Redesigning a minibinder against a TrbI F-type domain-containing protein

The target was a TrbI F-type domain-containing protein from Sphingomonadales.

Target sequence: MSRELARPREQIVTVRLAETIARFVDAEARAQKDPQEGQARTLAYLKAAEAAVQDMGTGGRVVLVAEAVLAGEVPDATPELERRIAARLSPEKHP

Starting binder, 87 residues: SNMSALKKILVTPFIIYFLGQYGEVVVESPNEYKVNVGKDESKKEEIKKDLEKMFEELDINLSVEAEIEKDKDGNVVYRFKFHEKEN

All structures and binding outcomes here were computed from models of the complex rather than measured.

The first candidate changed the binder's isoleucine 16 to tyrosine, glycine 20 to serine, methionine 54 to glycine and lysine 70 to arginine. Only Met54, in the second helix, had steadily touched the target, at Gln39. Predicted binding was enhanced, and this became the template, the best design so far and the base for further substitutions. Gly54 just grazed target Leu43, and binder Leu58 reached target Lys47, although some first-helix contacts were lost. Removing bulk may have let the second helix settle differently, but no substitution could be credited alone.

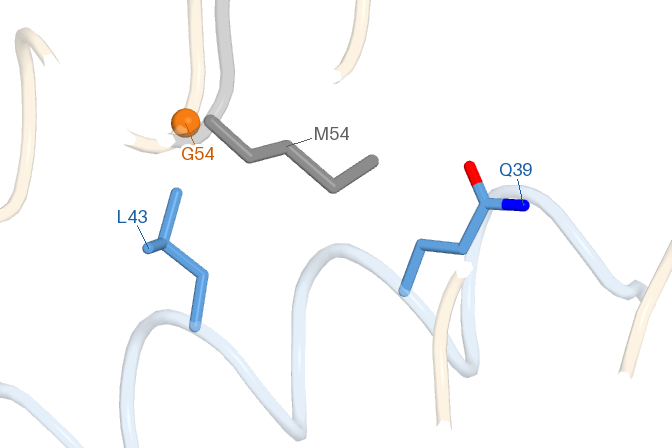
Methionine 54 to glycine near target Gln39 and Leu43, with the old side chain gray, the new one orange and target residues blue. Each close-up shows one of several predicted models, with close polar atoms joined by dashes; the text follows the consensus of the predictions, so the two can differ.

The next candidate changed leucine 6 to glutamate, lysine 7 to alanine, glutamine 21 to leucine and glutamate 57 to arginine. On the target, Leu6 had rested against Glu50 and Val53, Lys7 had formed a salt bridge with Glu50, Gln21 had brushed Pro35 and Gln39, and Glu57 had met Leu43. Predicted affinity fell far below the template's, and no reliable bound arrangement emerged. Adding a negative charge near target Glu50 while removing its positive partner was one plausible cause.

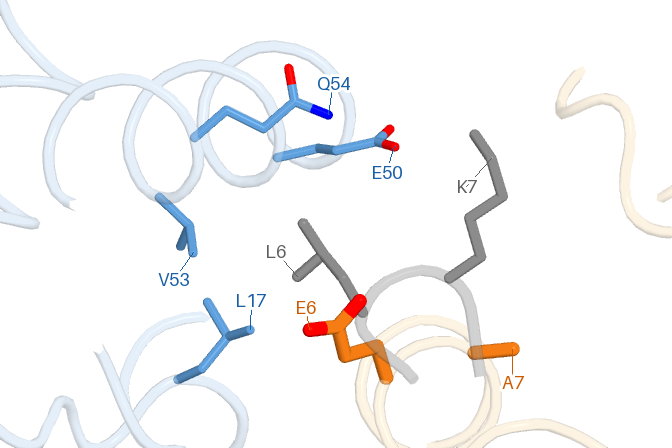
Leucine 6 to glutamate and lysine 7 to alanine, with target Leu17, Glu50, Val53 and Gln54.

Proline 13 to glycine was then combined with valine 26 to threonine and aspartate 50 to asparagine. Only Pro13, in the first helix, had a steady contact, with target Ile21. Once these substitutions were made, the modelled interaction was strengthened, and all three entered the template. Gly13 lightly touched target Ile21 and Val25, and Asn50 brushed target Gln39. Binder Lys7, Ile9 and Leu10 gained packing against target Glu50, Ala18 and Leu46 respectively, while Leu58 left target Lys47. Proline distorts helices, so its removal may have seated this one better, though its effect was not isolated.

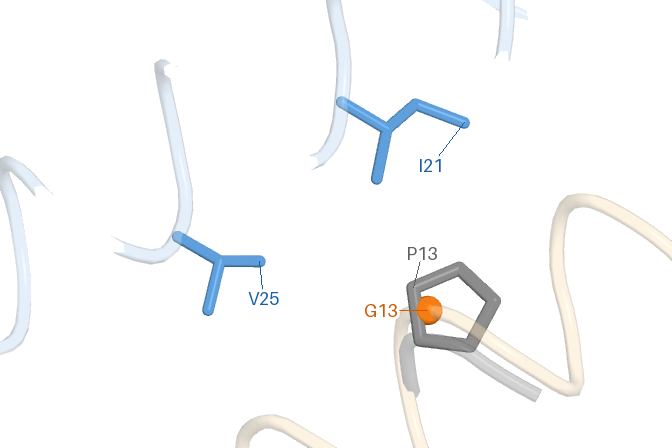
Proline 13 to glycine, with target Ile21 and Val25.

Glycine 54 to alanine added a methyl group where the binder had skimmed target Leu43. The complex was predicted to hold far less tightly than the template's. Ala54 made no steady contact, and binder Leu58 shifted from target Leu46 toward Lys47. This suggested that even a small side chain here could disturb the seating of the second helix.

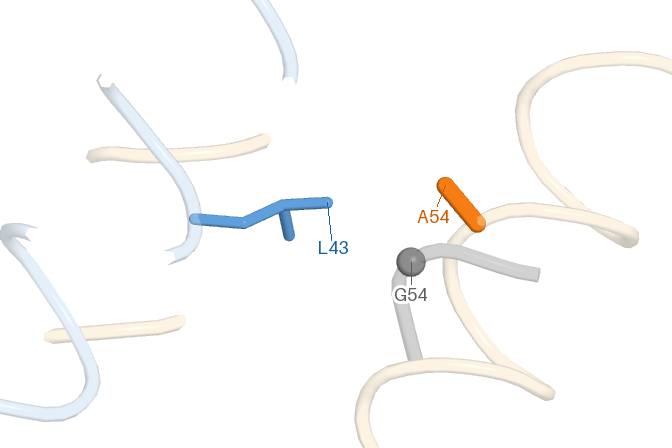
Glycine 54 to alanine, with target Leu43.

Leucine 6 to phenylalanine enlarged the first-helix residue lying against target Glu50 and Val53. For this variant, computed affinity declined sharply. The ring kept those partners and reached target Leu17, but binder Lys7 no longer packed against target Glu50. The larger group may have displaced its neighbor, so an added contact did not mean a better fit.

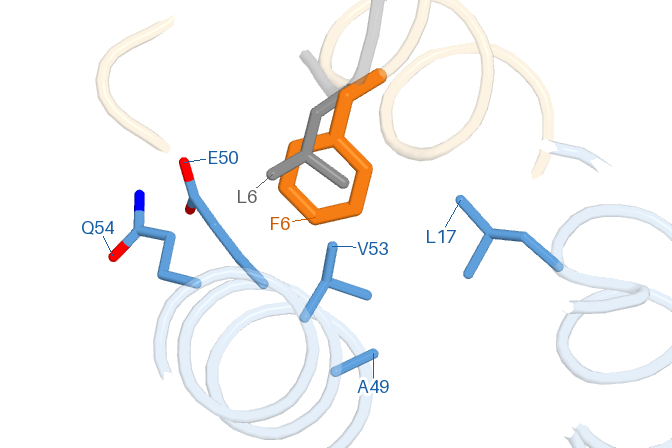
Leucine 6 to phenylalanine, with target Leu17, Ala49, Glu50, Val53 and Gln54.

Another candidate joined leucine 6 to phenylalanine with leucine 10 to isoleucine and leucine 58 to valine. On the target, Leu6 had touched Glu50 and Val53, Leu10 had touched Leu46 and Glu50, and Leu58 had covered Leu43 and Leu46. Predicted binding was greatly diminished, and the binder's placement became uncertain. Phe6 had already been costly alone, so the harm from the other two, which branch closer to the backbone than leucine, could not be judged.

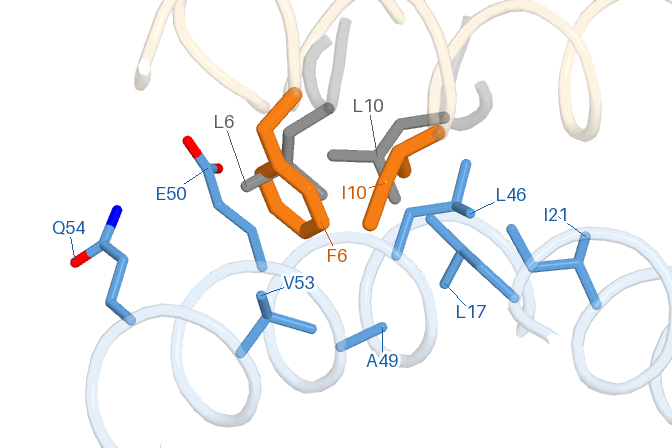
Leucine 6 to phenylalanine and leucine 10 to isoleucine, with target residues including Leu46, Glu50 and Val53.

Leucine 58 to arginine altered the second-helix side chain covering target Leu43 and Leu46. The affinity prediction showed a steep decline from the template, with no dependable model of the complex. A charged group probably suited these oily leucines poorly, and nearby target Lys47 may have repelled it.

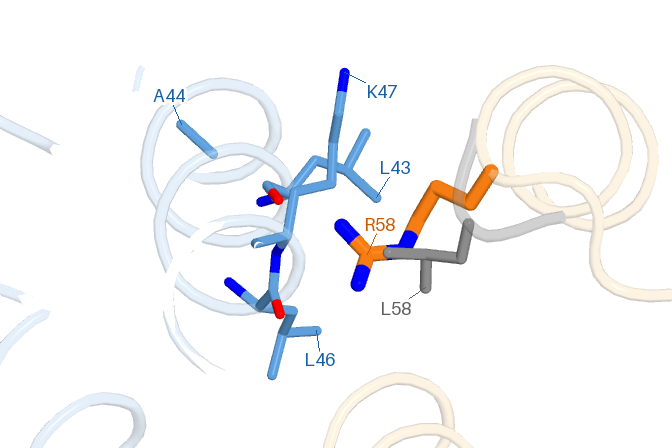
Leucine 58 to arginine, overlaid on the template's pose, with target Leu43, Ala44, Leu46 and Lys47.

Tyrosine 17 to lysine replaced a first-helix ring that had spread across target Val25, Glu28, Gly38 and Thr42. With this substitution, the modelled interaction was severely undermined. Lys17 retained only target Val25 and Glu28, and formed no salt bridge with the latter. A narrow, charged chain apparently could not stand in for a broad, flat surface.

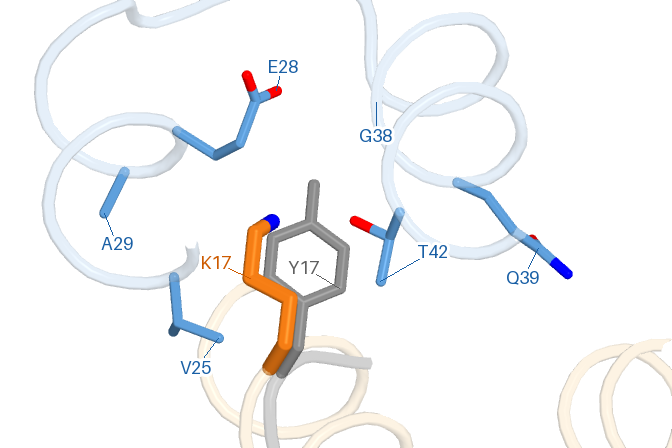
Tyrosine 17 to lysine, with target Val25, Glu28, Gly38 and Thr42.

Tyrosine 17 to methionine put a flexible, nonpolar chain in place of the ring on that same patch. This variant was predicted to bind less tightly than the template. Met17 touched target Val25 and Thr42 but missed Glu28 and Gly38. The loss was milder than with lysine, yet hydrophobic character alone seemed insufficient.

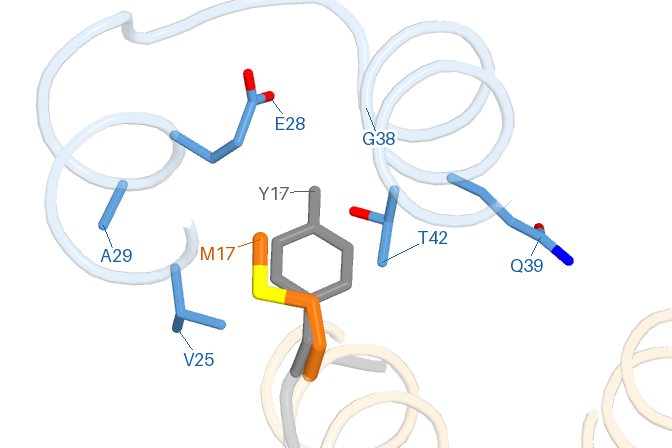
Tyrosine 17 to methionine, with target Val25, Glu28, Gly38 and Thr42.

Tyrosine 17 to asparagine exchanged the same ring for a short amide. Expected affinity declined. Asn17 lay against target Val25 and hydrogen-bonded to target Thr42, but that bond evidently did not make up for the smaller area covered.

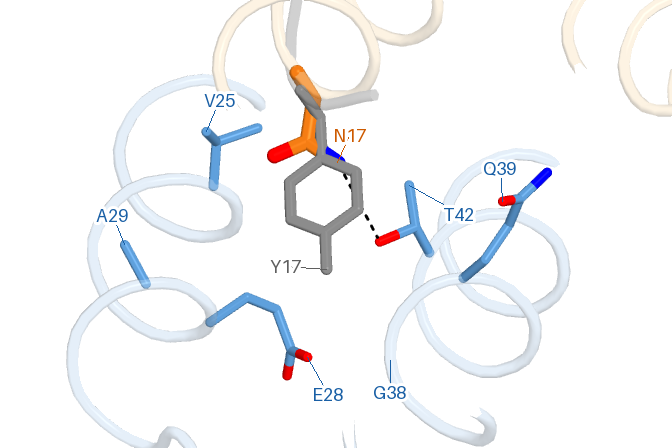
Tyrosine 17 to asparagine, with target Val25, Glu28, Gly38 and Thr42.

Leucine 6 to glutamine placed a polar group where leucine had met target Glu50 and Val53. Predicted binding was markedly diminished. Gln6 touched target Leu17 and Val53, and binder Lys7 again lost its packing against target Glu50. Since both a larger ring and a polar chain had fared badly, the site appeared to need leucine's shape as well as its hydrophobicity.

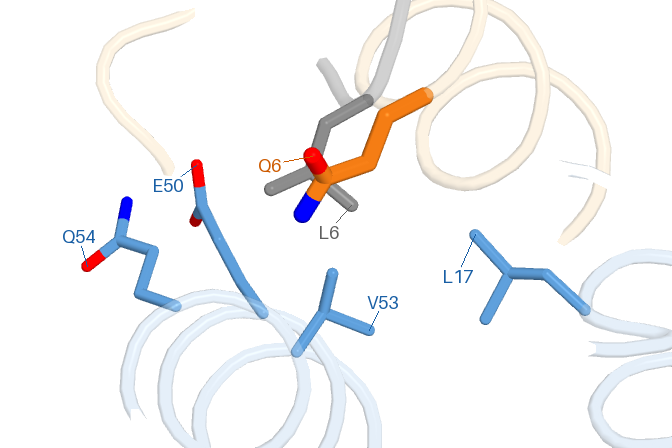
Leucine 6 to glutamine, with target Leu17, Glu50, Val53 and Gln54.

The following candidate changed asparagine 2 to histidine, tyrosine 17 to phenylalanine, glutamate 56 to lysine and arginine 70 to lysine. Only Tyr17 had steadily engaged the target, at Val25, Glu28, Gly38 and Thr42. Predicted affinity showed no real departure from the template, which was retained. Phe17 covered the same residues plus target Ala29 and Gln39, while the other new residues made no lasting contact. The ring therefore seemed more important than the hydroxyl, although the accompanying substitutions could have masked a difference.

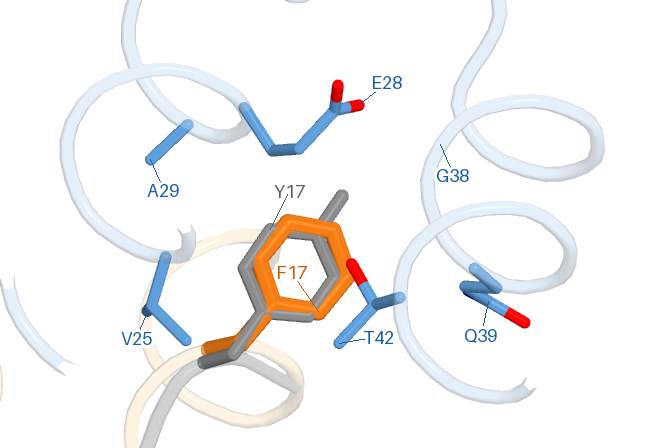
Tyrosine 17 to phenylalanine, with target Val25, Glu28, Ala29, Gly38, Gln39 and Thr42.

Phenylalanine 18 to valine shrank a first-helix side chain that had leaned on target Gln39. Once it was made, the computed interaction was strengthened, and Val18 was carried forward. Valine only grazed target Gln39, while binder Asn50 gained a backbone hydrogen bond with that residue. The bulky ring may have kept Gln39 from a more favorable position.

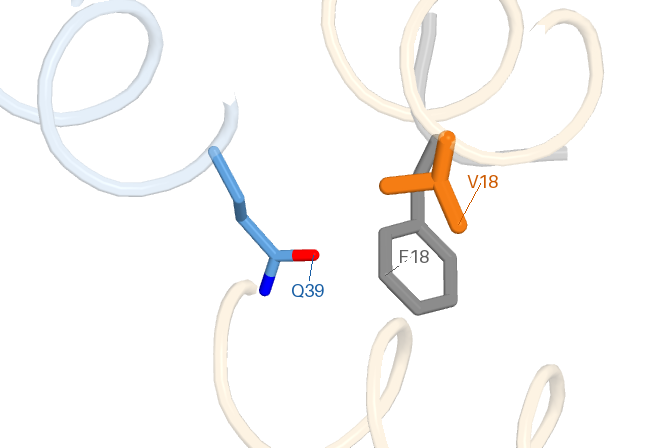
Phenylalanine 18 to valine, with target Gln39.

Lysine 7 to leucine came next, with isoleucine 9 to glycine and glutamate 57 to proline. Lys7 had formed a salt bridge with target Glu50, Ile9 had packed against target Leu17 and Ala18, and Glu57 had touched target Leu43 and, in this template, paired with Lys47. The complex was predicted to be much weaker. Leu7 made no steady contact, Gly9 merely brushed target Ile21, and Pro57 kept only target Leu43. The lost salt bridges, lost packing and poor helix-forming residues could all have contributed.

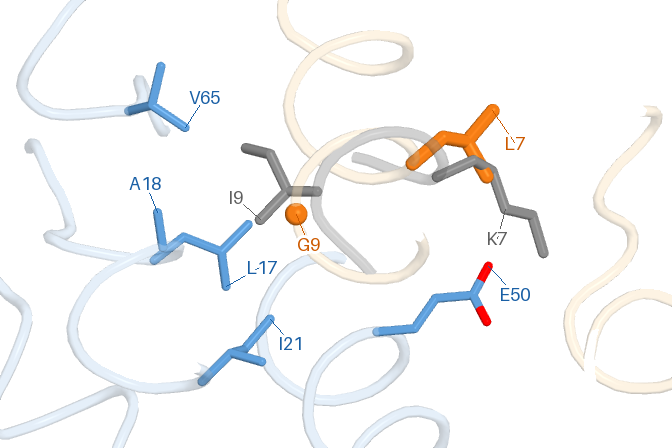
Isoleucine 9 to glycine and lysine 7 to leucine, with target Leu17, Ala18, Ile21, Glu50 and Val65.

Leucine 10 to arginine changed the first-helix residue set against target Leu46 and Glu50. For this variant, predicted affinity dropped steeply. Arg10 kept both partners and formed a salt bridge with target Glu50, but binder Lys7 lost its own bridge and packing there. The arginine appeared simply to take over an existing pairing while bringing charge into a largely nonpolar site.

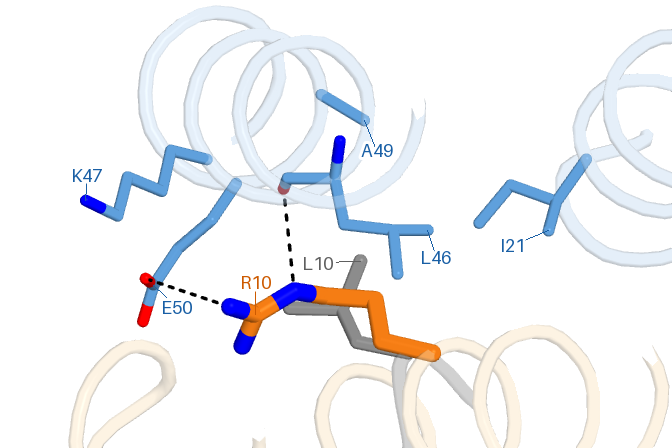
Leucine 10 to arginine, with target Ile21, Leu46, Lys47, Ala49 and Glu50.

A further candidate changed isoleucine 9 to arginine, tyrosine 17 to valine, glutamine 21 to methionine and glutamate 57 to glutamine. On the target, Ile9 had met Leu17 and Ala18, Gln21 had grazed Ala29, and Glu57 had engaged Leu43 and Lys47. Binder Tyr17 had by now spanned target Val25, Glu28, Ala29, Gly38, Gln39 and Thr42, with a hydrogen bond to the Gln39 backbone. Modelled binding was greatly diminished. Arg9 traded target Ala18 for Val65, Met21 reached target Pro35 and Gly38, and Gln57 reduced the salt bridge to a hydrogen bond. Val17 kept only target Val25, Glu28 and Thr42, consistent with the earlier cost of losing the ring, though it may not have been the sole cause.

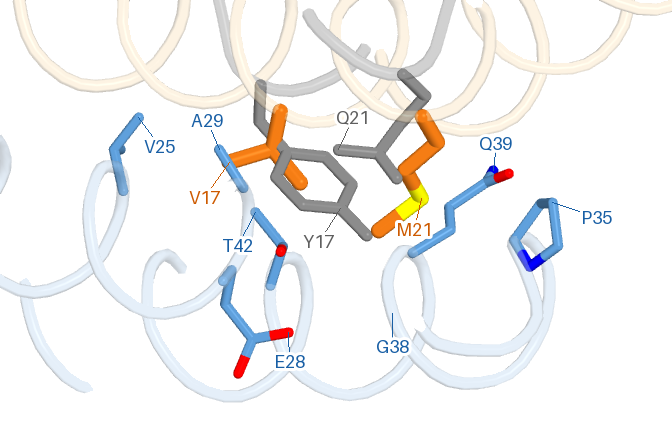
Tyrosine 17 to valine and glutamine 21 to methionine, with target residues including Val25, Glu28, Pro35, Gly38 and Thr42.

Glycine 13 to asparagine was tried with phenylalanine 14 to serine, tyrosine 17 to lysine and leucine 58 to valine. On the target, Gly13 had skimmed Ile21 and Val25, Phe14 had pressed on Gln39, Leu43 and Leu46, Tyr17 had covered its broad patch, and Leu58 had met Leu43 and Leu46. Predicted affinity fell far short of the template's, and the binder could not be placed with confidence. Removing both aromatic rings probably stripped out the center of the interface, although Lys17 alone had already been very damaging.

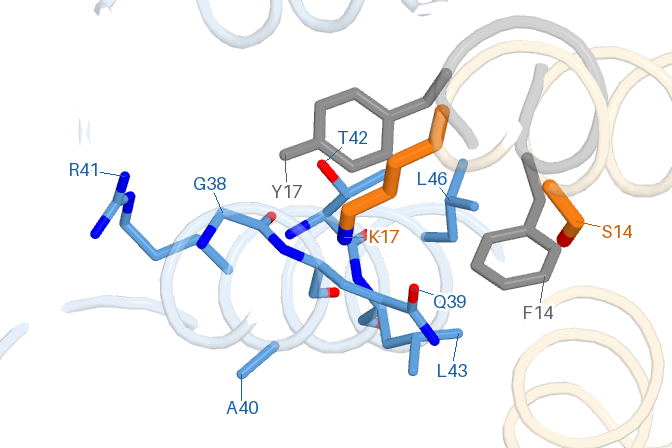
Tyrosine 17 to lysine and phenylalanine 14 to serine, overlaid on the template's pose, with target residues including Gln39, Thr42, Leu43 and Leu46.

Leucine 58 to tryptophan enlarged the side chain over target Leu43 and Leu46. With it, the predicted interaction was roughly preserved, and the template kept leucine. Trp58 held both target leucines, reached Lys47 and hydrogen-bonded to target Glu50. Binder Leu10 and Val18 gained packing, while Ile9 lost target Ala18. The site seemed to have room for a large hydrophobic group, but the contacts did not explain why the additions brought no gain.

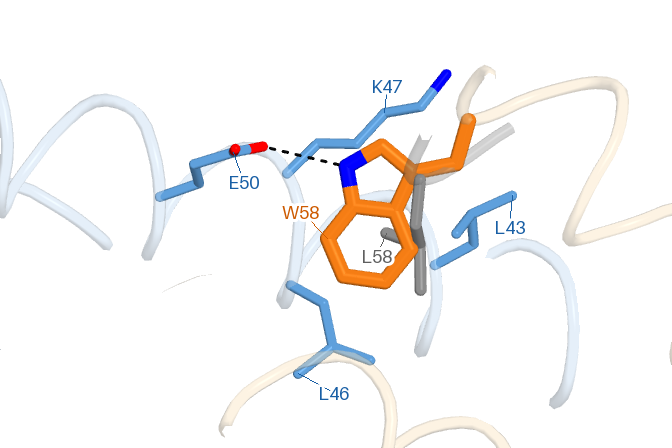
Leucine 58 to tryptophan, with target Leu43, Leu46, Lys47 and Glu50.

The best design overall was the template completed by phenylalanine 18 to valine, which also carried Gly13, Tyr16, Ser20, Thr26, Asn50, Gly54 and Arg70. It had a confidently modelled interface and was predicted to bind far better than the starting binder.

Final sequence: SNMSALKKILVTGFIYYVLSQYGEVTVESPNEYKVNVGKDESKKEEIKKNLEKGFEELDINLSVEAEIERDKDGNVVYRFKFHEKEN

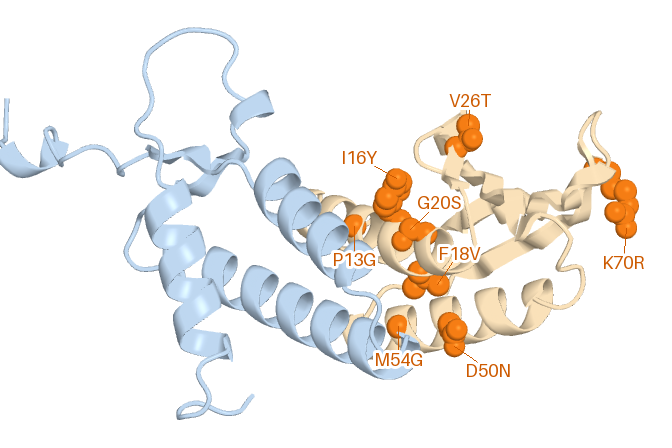
The whole final complex, with the target pale blue, the binder pale orange and side chains that differ from the start as orange spheres.

The predictions favored a binder that covered the target's nonpolar helical surface with well-fitted side chains. Its first helix needed leucine at 6 against target Val53, leucine at 10 against target Leu46, and an aromatic ring at 17 across the patch around target Val25, Gly38 and Thr42. Its second helix needed a sizable hydrophobic residue at 58, leucine or tryptophan, over target Leu43 and Leu46. Binder Ile9 and Phe14 added packing, and salt bridges joined binder Lys7 to target Glu50 and binder Glu57 to target Lys47, though these residues were only ever changed in combinations.

Beside these anchors, the predictions favored less bulk: glycine at binder position 54, valine at 18, which appeared to free target Gln39 to bond with binder Asn50, and possibly glycine at 13. They disfavored positive charge at binder positions 10, 17 and 58, a larger or polar residue at 6, loss of the ring at 17, and new contacts that came at the expense of the pairing between binder Lys7 and target Glu50.